User: A lone tyrosine stands out among the many acidic residues at this site on KhpA, a bacterial RNA-binding protein. A script mutates a nanobody against the site, each trial starting from the best design so far, the baseline.

Target: MPETMTGELVEYLAKVLVDHPEAVSVTEEVHGDRVTVHLTVHEDDYGKVIGKGGRIATSLRTLAKVAAVREDVRVNVEIGH

Starting nanobody: QVQLVESGGGLVQAGGSLRLSCAASGITISGYSMAWYRQDPGKQRALVARIFRLGSTVYDDSVKGRFTISRDNAKNTVHLQMNSLKPEDTAVYYCNAATFFTGDNYWGQGTQVTVSS

Modelled complex:
């Protein structure tokens, strides 16, 4: 369950993009000033969050950086298989 | 109405300690990312410490090991324990409460901390 604004944003956007929103899972690791957001989705939905040529994943990471500014943390988004 | 009221600031000699308190009303802080920011004259507010909803913390590098942020959701308060204070820590300190989806971003009035050499 996300505790950071970045984690909340990533969870919200992933649930909108996928066919199985109930399988979306976001977890967070906080180390120093860095937050790593781990996104997993239903195995059939990874293409929907990565997108052709990685375009969706790139957009998600860009938006996550914007949300991280609101909490003044540095963020990394990892999308798992 | 939402209020964040800071207290515990003041004048202290270098090497001393202060404990800042932030009492919230009009919100339940358990749903909020809570933070202390500082502001120097002519500059934007800068993050000092943040405590997330589940208790994870981040600190500015200049205060690590000296400052500790904590939250007490039952008392609706946040604290900043400031140890080994330096003249460079002199600033106005602000309490902040923020959420993502409702867009809440509340600030206290600020409390002055002055560290004399």
């Amino acid at each position: 369950m996300p505790e950071t604004m970045t984690g909340e944003l990533v969870e919200y956007l992933a649930k909108v993009l996928v066919d199985h929103p109930e399988a979306v899972s976001v977890t967070e690791e906080v180390h120093g000033d860095r937050v790593t957001v781990h996104l997993t989705v239903h195995e059939d939905d990874y293409g929907k969050v990565i997108g052709k040529g990685g375009r969706i994943a790139t957009s998600l990471r860009t938006l996550a950086k914007v949300a991280a500014v609101r909490e003044d943390v540095r963020v990394n988004v990892e999308i798992g298989h | 109405q939402v209020q964040l009221v800071e207290s515990g600031g003041g004048l202290v000699q270098a090497g001393g300690s202060l404990r800042l308190s932030c009492a919230a009303s009009g919100i339940t802080i358990s749903g909020y990312s809570m933070a202390w920011y500082r502001q120097d004259p002519g500059k934007q507010r800068a993050l000092v410490a943040r405590i997330f909803r589940l208790g994870s913390t981040v600190y500015d590098d200049s205060v690590k090991g000296r400052f500790t942020i904590s939250r007490d959701n039952a008392k609706n308060t946040v604290h900043l324990q400031m140890n080994s204070l330096k003249p460079e820590d002199t600033a106005v300190y602000y309490c902040n409460a923020a959420t993502f989806f409702t867009g809440d971003n509340y600030w206290g009035q600020g409390t002055q901390v002055t560290v004399s050499s």

How do they meet?

Reply: Every structure and every effect on binding here comes from computation, not experiment. Numbering is sequential along each chain, without an antibody scheme. The binder's CDR2 loop lies against the target's N terminus, and CDR3 meets the target helix bearing Met5, Glu8, Leu9 and that tyrosine, Tyr12. Binder Ser33 and Arg50 hydrogen-bond to target Glu71, while framework residues Tyr37 and Leu47 meet target Asp72.

User: Binder Phe52 rests against target Glu3, Thr4, Val30 and Glu71, and binder Phe100 against Met5, Glu8 and Leu9. What do F52Q and F100Y together do to affinity?

Reply: They sharply lower predicted affinity, and the variant has no reliable placement. Both make a packing side chain more polar, which may be costly, but their effects cannot be separated.

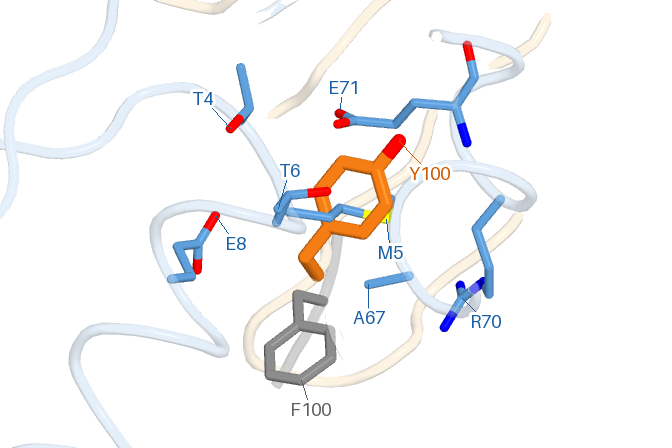
F100Y, overlaid on the earlier pose, with the old side chain gray, the new one orange and target residues, including Met5, Glu8 and Arg70, blue. Here and below, any dashes link polar atoms that lie close in one sampled model; only those that persist from model to model count as bonds in the text.

User: Binder Leu54 and Ser56 both hydrogen-bond to target Glu3, the leucine through its backbone, and Ser56 touches target Val30. Is weaker binding predicted with L54D and S56M?

Reply: Yes, weaker binding is predicted, and the pose is uncertain. Aspartate may repel Glu3, and methionine cannot replace serine's hydroxyl; either could be responsible.

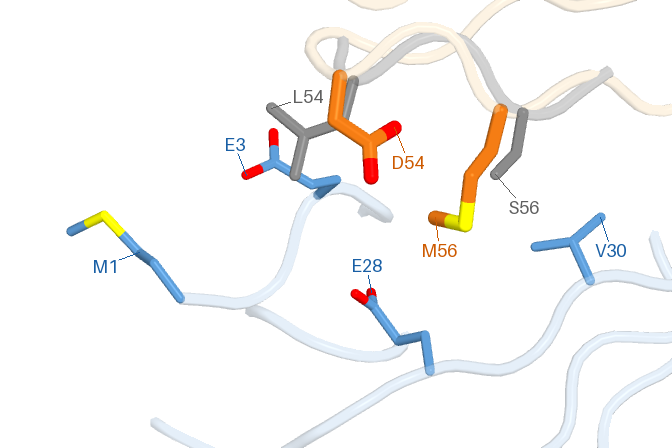
L54D and S56M near target Met1, Glu3, Glu28 and Val30.

User: Binder Val58 sits against target Gly32, Asp33 and Val73. Tell me whether V58A leaves binding better or worse.

Reply: Better, by prediction, so V58A enters the baseline. Alanine only grazes those residues and Val30, while binder Ser56 gains a backbone hydrogen bond to target Glu3. A smaller side chain may let CDR2 settle more comfortably.

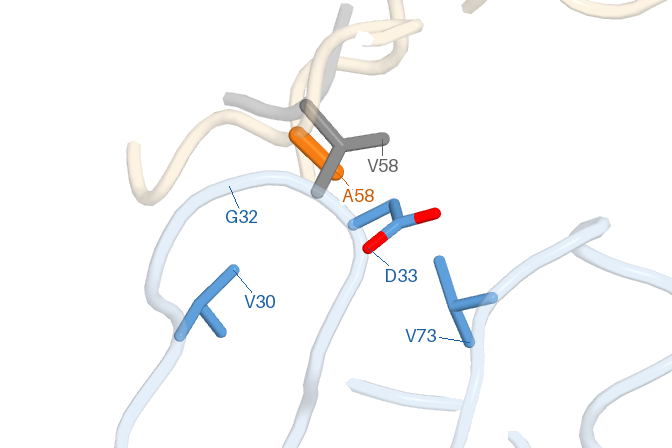
V58A beside target Val30, Gly32, Asp33 and Val73.

User: Binder Gly103 just brushes target Arg70. Would G103Y be expected to raise or lower binding?

Reply: Lower it, most likely. Tyrosine makes the same marginal contact, so the contacts do not explain the predicted loss.

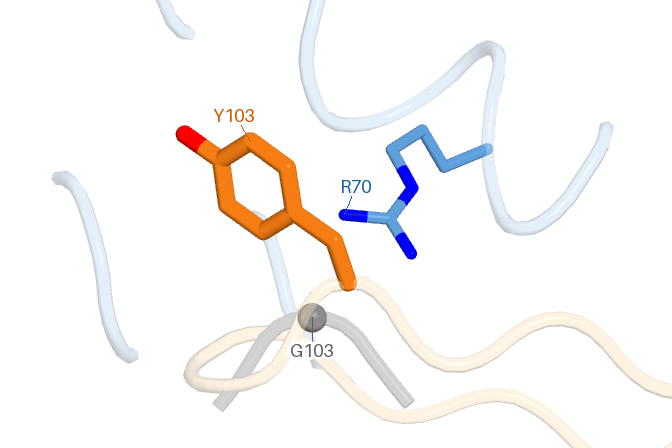
G103Y beside target Arg70.

User: Binder Arg53 forms a salt bridge with target Glu8, touches Glu3 and hydrogen-bonds to the Pro2 backbone. Binder Ser56 holds Glu3 and touches Val30. What do R53L and S56N do?

Reply: Predicted affinity falls steeply, with no dependable pose. Losing a positive charge beside two glutamates is a plausible cause, though asparagine may contribute.

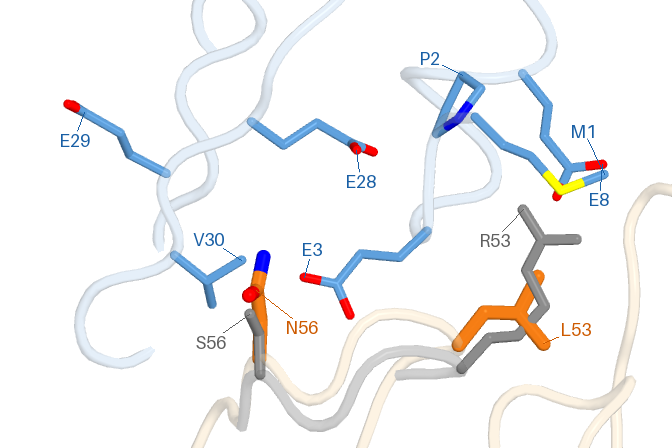
R53L and S56N, overlaid on the earlier pose, near target Pro2, Glu3, Glu8 and Val30.

User: Binder Leu54 lies against target Glu3, and binder Phe100 now contacts Met5, Leu9, Ala67 and Arg70. Is a variant with L54Y and F100L expected to bind less well?

Reply: No, better binding is predicted, and both mutations are carried forward. Tyr54 keeps the contact and backbone hydrogen bond with Glu3, while Leu100 nestles against Met5 and Leu9. Leucine may suit that aliphatic patch, but neither mutation can take the credit alone.

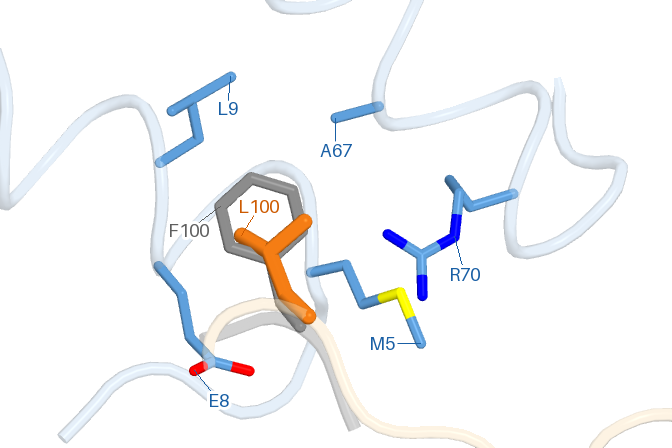
F100L among target Met5, Glu8, Leu9, Ala67 and Arg70.

User: Binder Arg53 now touches target Met1, still bonding to Pro2 and pairing with Glu8. Does R53K leave binding better or worse?

Reply: Better in the model, and it joins the baseline. Lysine gives up the Pro2 bond but keeps the salt bridge and leans on target Glu3, while binder Tyr54 gains contacts with Met1 and Pro2. The slimmer cation may leave the tyrosine room against the N terminus.

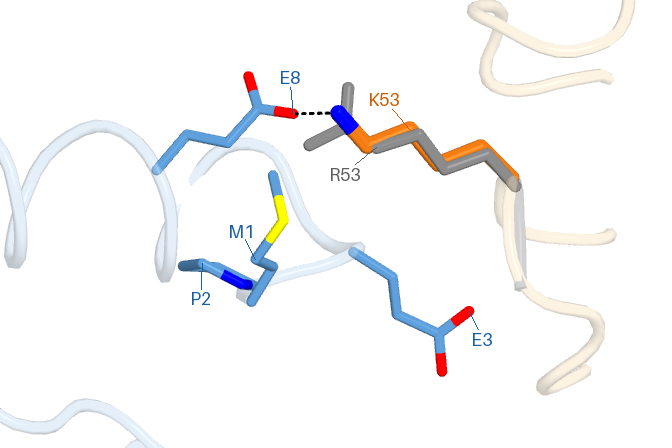
R53K near target Met1, Pro2, Glu3 and Glu8.

User: Binder Ser56 bonds to target Glu3 through both backbone and side chain, and touches Val30. Would S56H raise or lower binding relative to the baseline?

Reply: It is expected to lower it. Histidine touches both residues and still hydrogen-bonds to Glu3, but the backbone bond disappears, as does binder Tyr54's contact with target Pro2. The larger ring probably nudges the loop out of position.

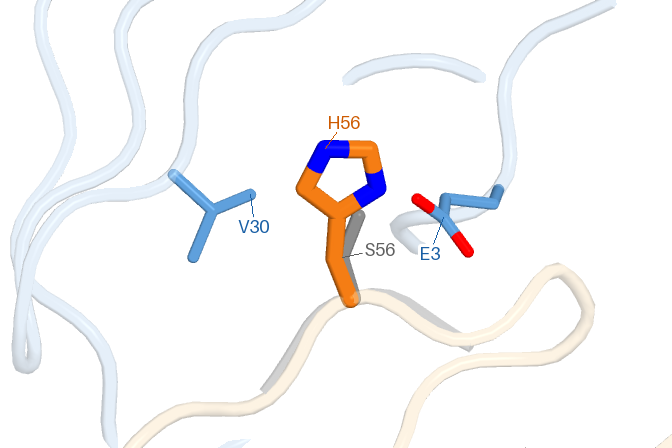
S56H beside target Glu3 and Val30.

User: Binder Phe52 sits among target Glu3, Thr4, Val30 and Glu71, and binder Phe101 against Glu8 and Tyr12. What do F52Y and F101K do to affinity?

Reply: They greatly reduce computed affinity, leaving no trustworthy pose. The added hydroxyl may crowd position 52, or lysine may poorly replace a ring beside Tyr12. Adding positive charge near an acidic site is evidently no guarantee.

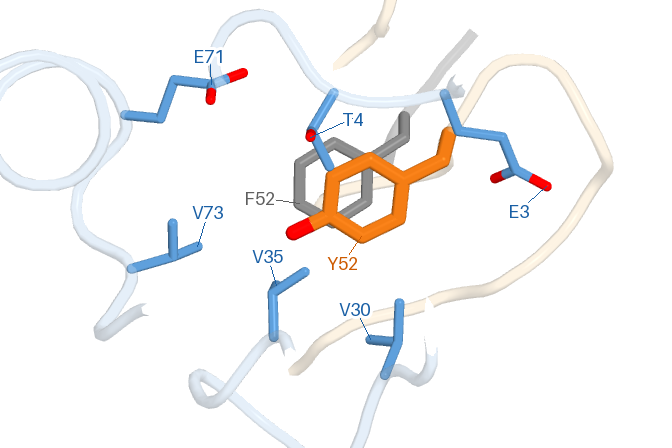
F52Y among target Glu3, Thr4, Val30 and Glu71.

User: Binder Gly55 makes a backbone hydrogen bond to target Glu3. Is weaker binding expected from G55N with F101S, which replaces the ring beside target Glu8 and Tyr12?

Reply: Yes, much weaker binding is predicted. Asn55 keeps the bond, but Ser101 makes no lasting contact. Binder Thr99 loses its backbone bond to target Arg70, although binder Leu100 picks up Glu8. The missing ring is the likelier cause, but it is not tested alone.

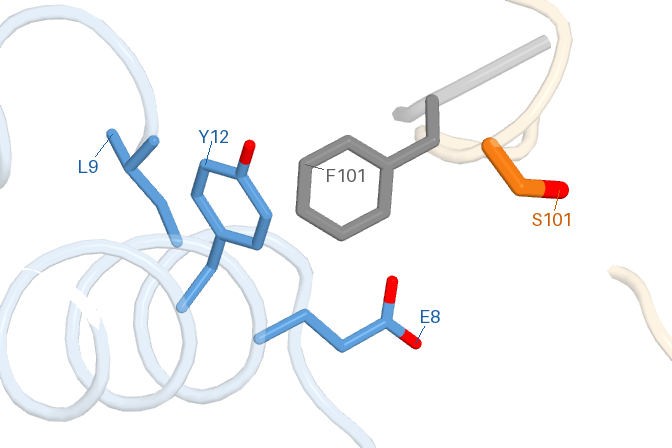
F101S near target Glu8, Leu9 and Tyr12.

User: Binder Leu100 rests on target Met5 and Leu9. Tell me whether L100M leaves binding better or worse.

Reply: Worse, as modelled. Methionine keeps both contacts and adds a backbone hydrogen bond to target Arg70, so the contacts alone do not explain it. Its more flexible chain may cost more to hold still.

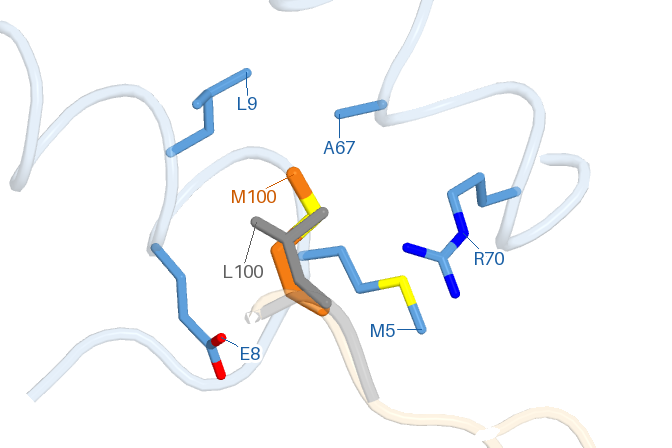
L100M among target Met5, Glu8, Leu9, Ala67 and Arg70.

User: Would L100V, at that same Met5 and Leu9 patch, raise or lower binding when paired with D104S? Binder Asp104 only skims target Arg70.

Reply: The pair is expected to lower it considerably. Val100 touches target Met5 and Glu8 but loses Leu9, while Ser104 remains marginal. Valine may be too short, though D104S could also matter.

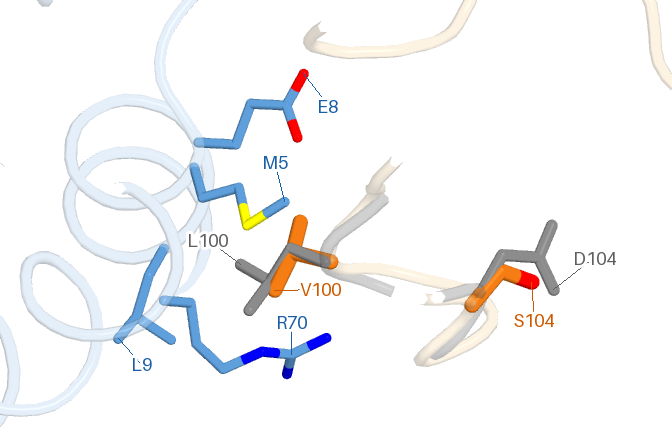
L100V and D104S near target Met5, Glu8, Leu9 and Arg70.

User: Binder Ser33, in CDR1, hydrogen-bonds to target Glu71. What does S33T do to affinity?

Reply: It lowers predicted affinity sharply. Threonine loses the bond and scarcely reaches Glu71 or target Met5. Binder Tyr37 and Tyr54 lose their packing against target Asp72 and Pro2, respectively. A new salt bridge from binder Arg50 to Asp72 and a contact from binder Leu100 to target Glu8 do not compensate. The extra methyl may keep the hydroxyl from pointing at Glu71.

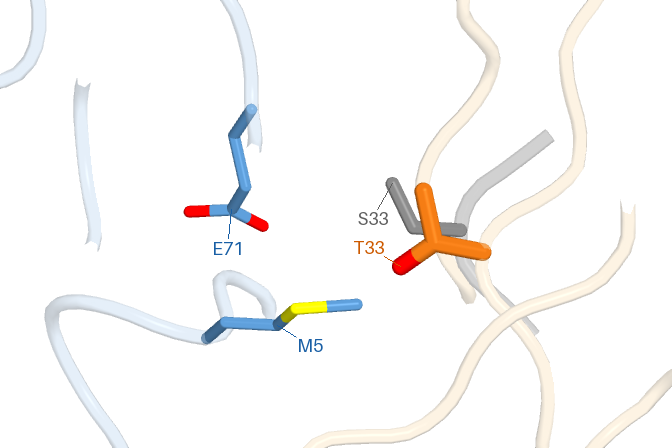
S33T beside target Met5 and Glu71.

User: Is weaker binding expected from L100A, which replaces the binder leucine lying on target Met5 and Leu9?

Reply: Yes, far weaker binding is predicted. Alanine keeps Met5 and gains a backbone bond to target Arg70, but loses Leu9, as valine does. This single mutation supports the idea that the side chain must span the patch.

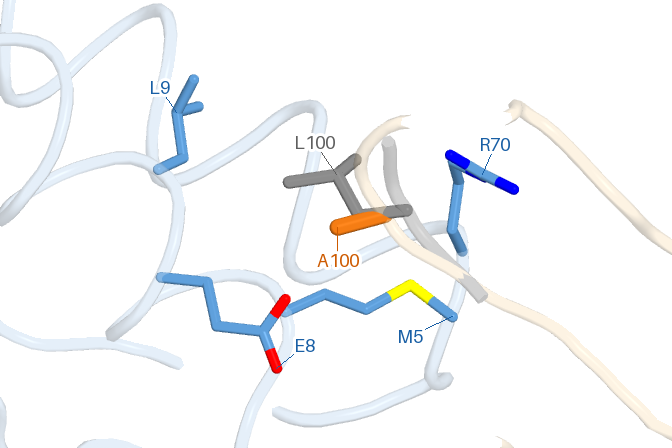
L100A near target Met5, Glu8, Leu9 and Arg70.

User: Binder Phe52 and Ser56 both contact target Glu3 and Val30, with Phe52 also reaching Thr4 and Glu71. Do F52V and S56R leave binding better or worse?

Reply: Much worse, by prediction, and the binder's position is too uncertain to assign contacts. Valine may leave a cavity, while arginine may crowd the loop.

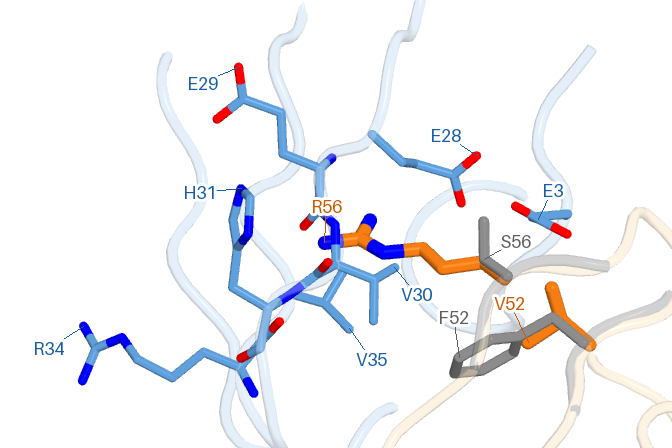
F52V and S56R, overlaid on the earlier pose, near target Glu3, Glu28, Val30 and Val35.

User: Binder Tyr59 makes only glancing contact with target Gly32 and Asp33. Would Y59L be expected to raise or lower binding?

Reply: Neither; predicted binding is about the same, so the baseline keeps tyrosine. Leu59 forms a backbone hydrogen bond with the Gly32 backbone, to no clear benefit. This side chain seems peripheral.

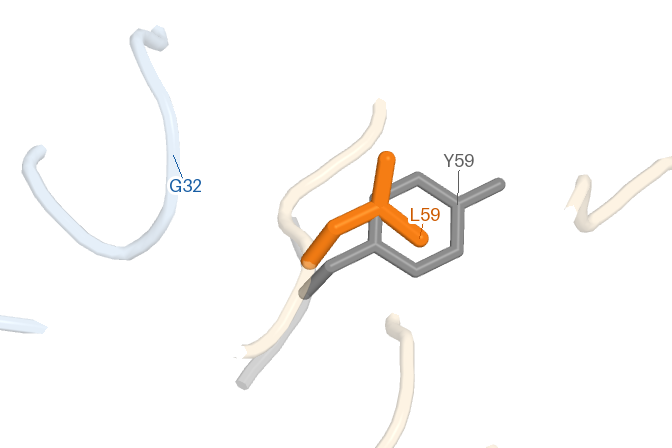
Y59L beside target Gly32.

User: What does F52L alone do to affinity, changing the binder ring between target Glu3, Thr4, Val30 and Glu71?

Reply: Modelled affinity drops steeply. Leucine keeps Glu3 and Glu71 but loses Thr4 and Val30, and the binder shifts. Binder Tyr37 loses its hydrogen bond and packing with target Asp72, and binder Tyr54 leaves target Pro2. Hydrophobicity alone appears insufficient: the ring's size and flat shape probably help seat the whole binder.

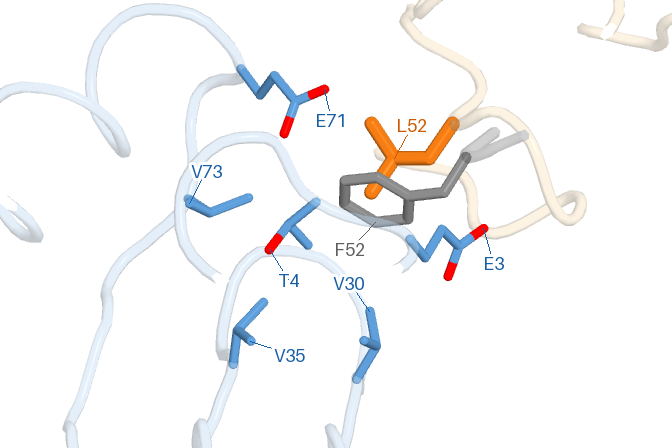
F52L among target Glu3, Thr4, Val30 and Glu71.

User: Binder Arg50 lies along target Glu71 and hydrogen-bonds to its backbone. Is the R50K variant predicted to bind less well than the baseline?

Reply: Yes, much weaker binding is predicted. Lysine keeps both interactions, yet binder Ser33 loses its bond to Glu71 and binder Phe52 loses contact with it. Arginine's broad guanidinium group may organize its neighbours around that glutamate.

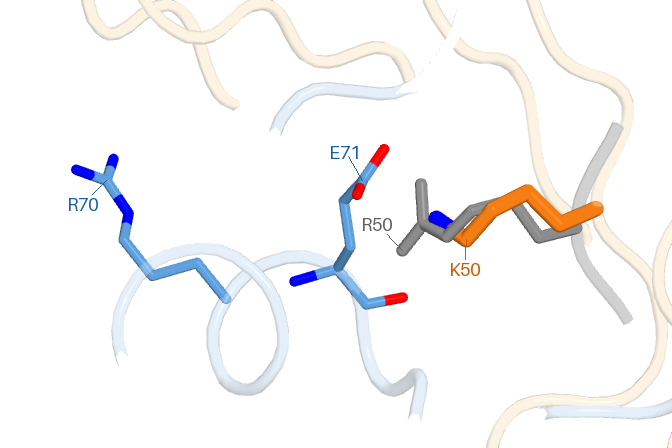
R50K beside target Arg70 and Glu71.

User: Which design comes out best overall?

Reply: The one carrying R53K, L54Y, V58A and F100L. It is predicted to bind far better than the starting nanobody, and its interface is modelled with confidence.

Its sequence: QVQLVESGGGLVQAGGSLRLSCAASGITISGYSMAWYRQDPGKQRALVARIFKYGSTAYDDSVKGRFTISRDNAKNTVHLQMNSLKPEDTAVYYCNAATLFTGDNYWGQGTQVTVSS

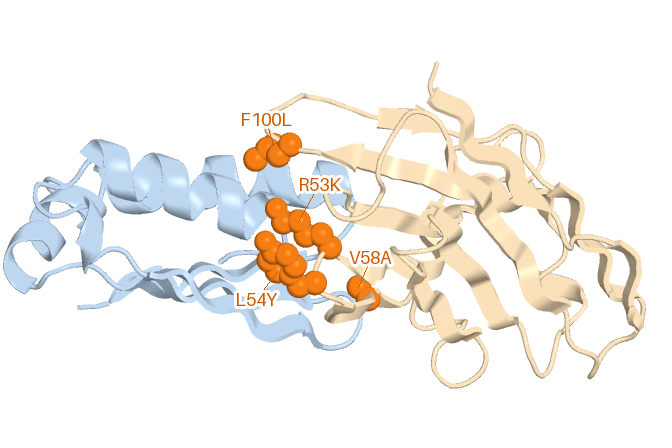
The whole final complex, with the target pale blue, the binder pale orange and side chains that differ from the start as orange spheres.

User: What does this target want from a binder?

Reply: The predictions favor a precise fit around target Glu71, made by binder Ser33, Arg50 and Phe52. Even a conservative replacement at any of these is very costly. Nearby, binder Tyr37 and Leu47 meet target Asp72, and binder Thr99 bonds to target Arg70, though no trial mutates them.

At the target's N terminus, they favor a CDR2 whose backbone at positions 54 to 56 holds target Glu3, with a small serine at 56. Lysine is preferred to arginine at binder position 53, opposite target Glu8, and alanine to valine at 58. Binder Tyr54 covers target Met1 to Glu3, although its own benefit is not isolated.

Along the target helix, they favor leucine at binder position 100, spanning target Met5 and Leu9, and probably a ring at 101 against target Tyr12. They argue against shrinking binder Phe52 or Leu100, putting methionine at 100, adding bulk at 33, 56 or 103, and assuming that arginine and lysine are interchangeable.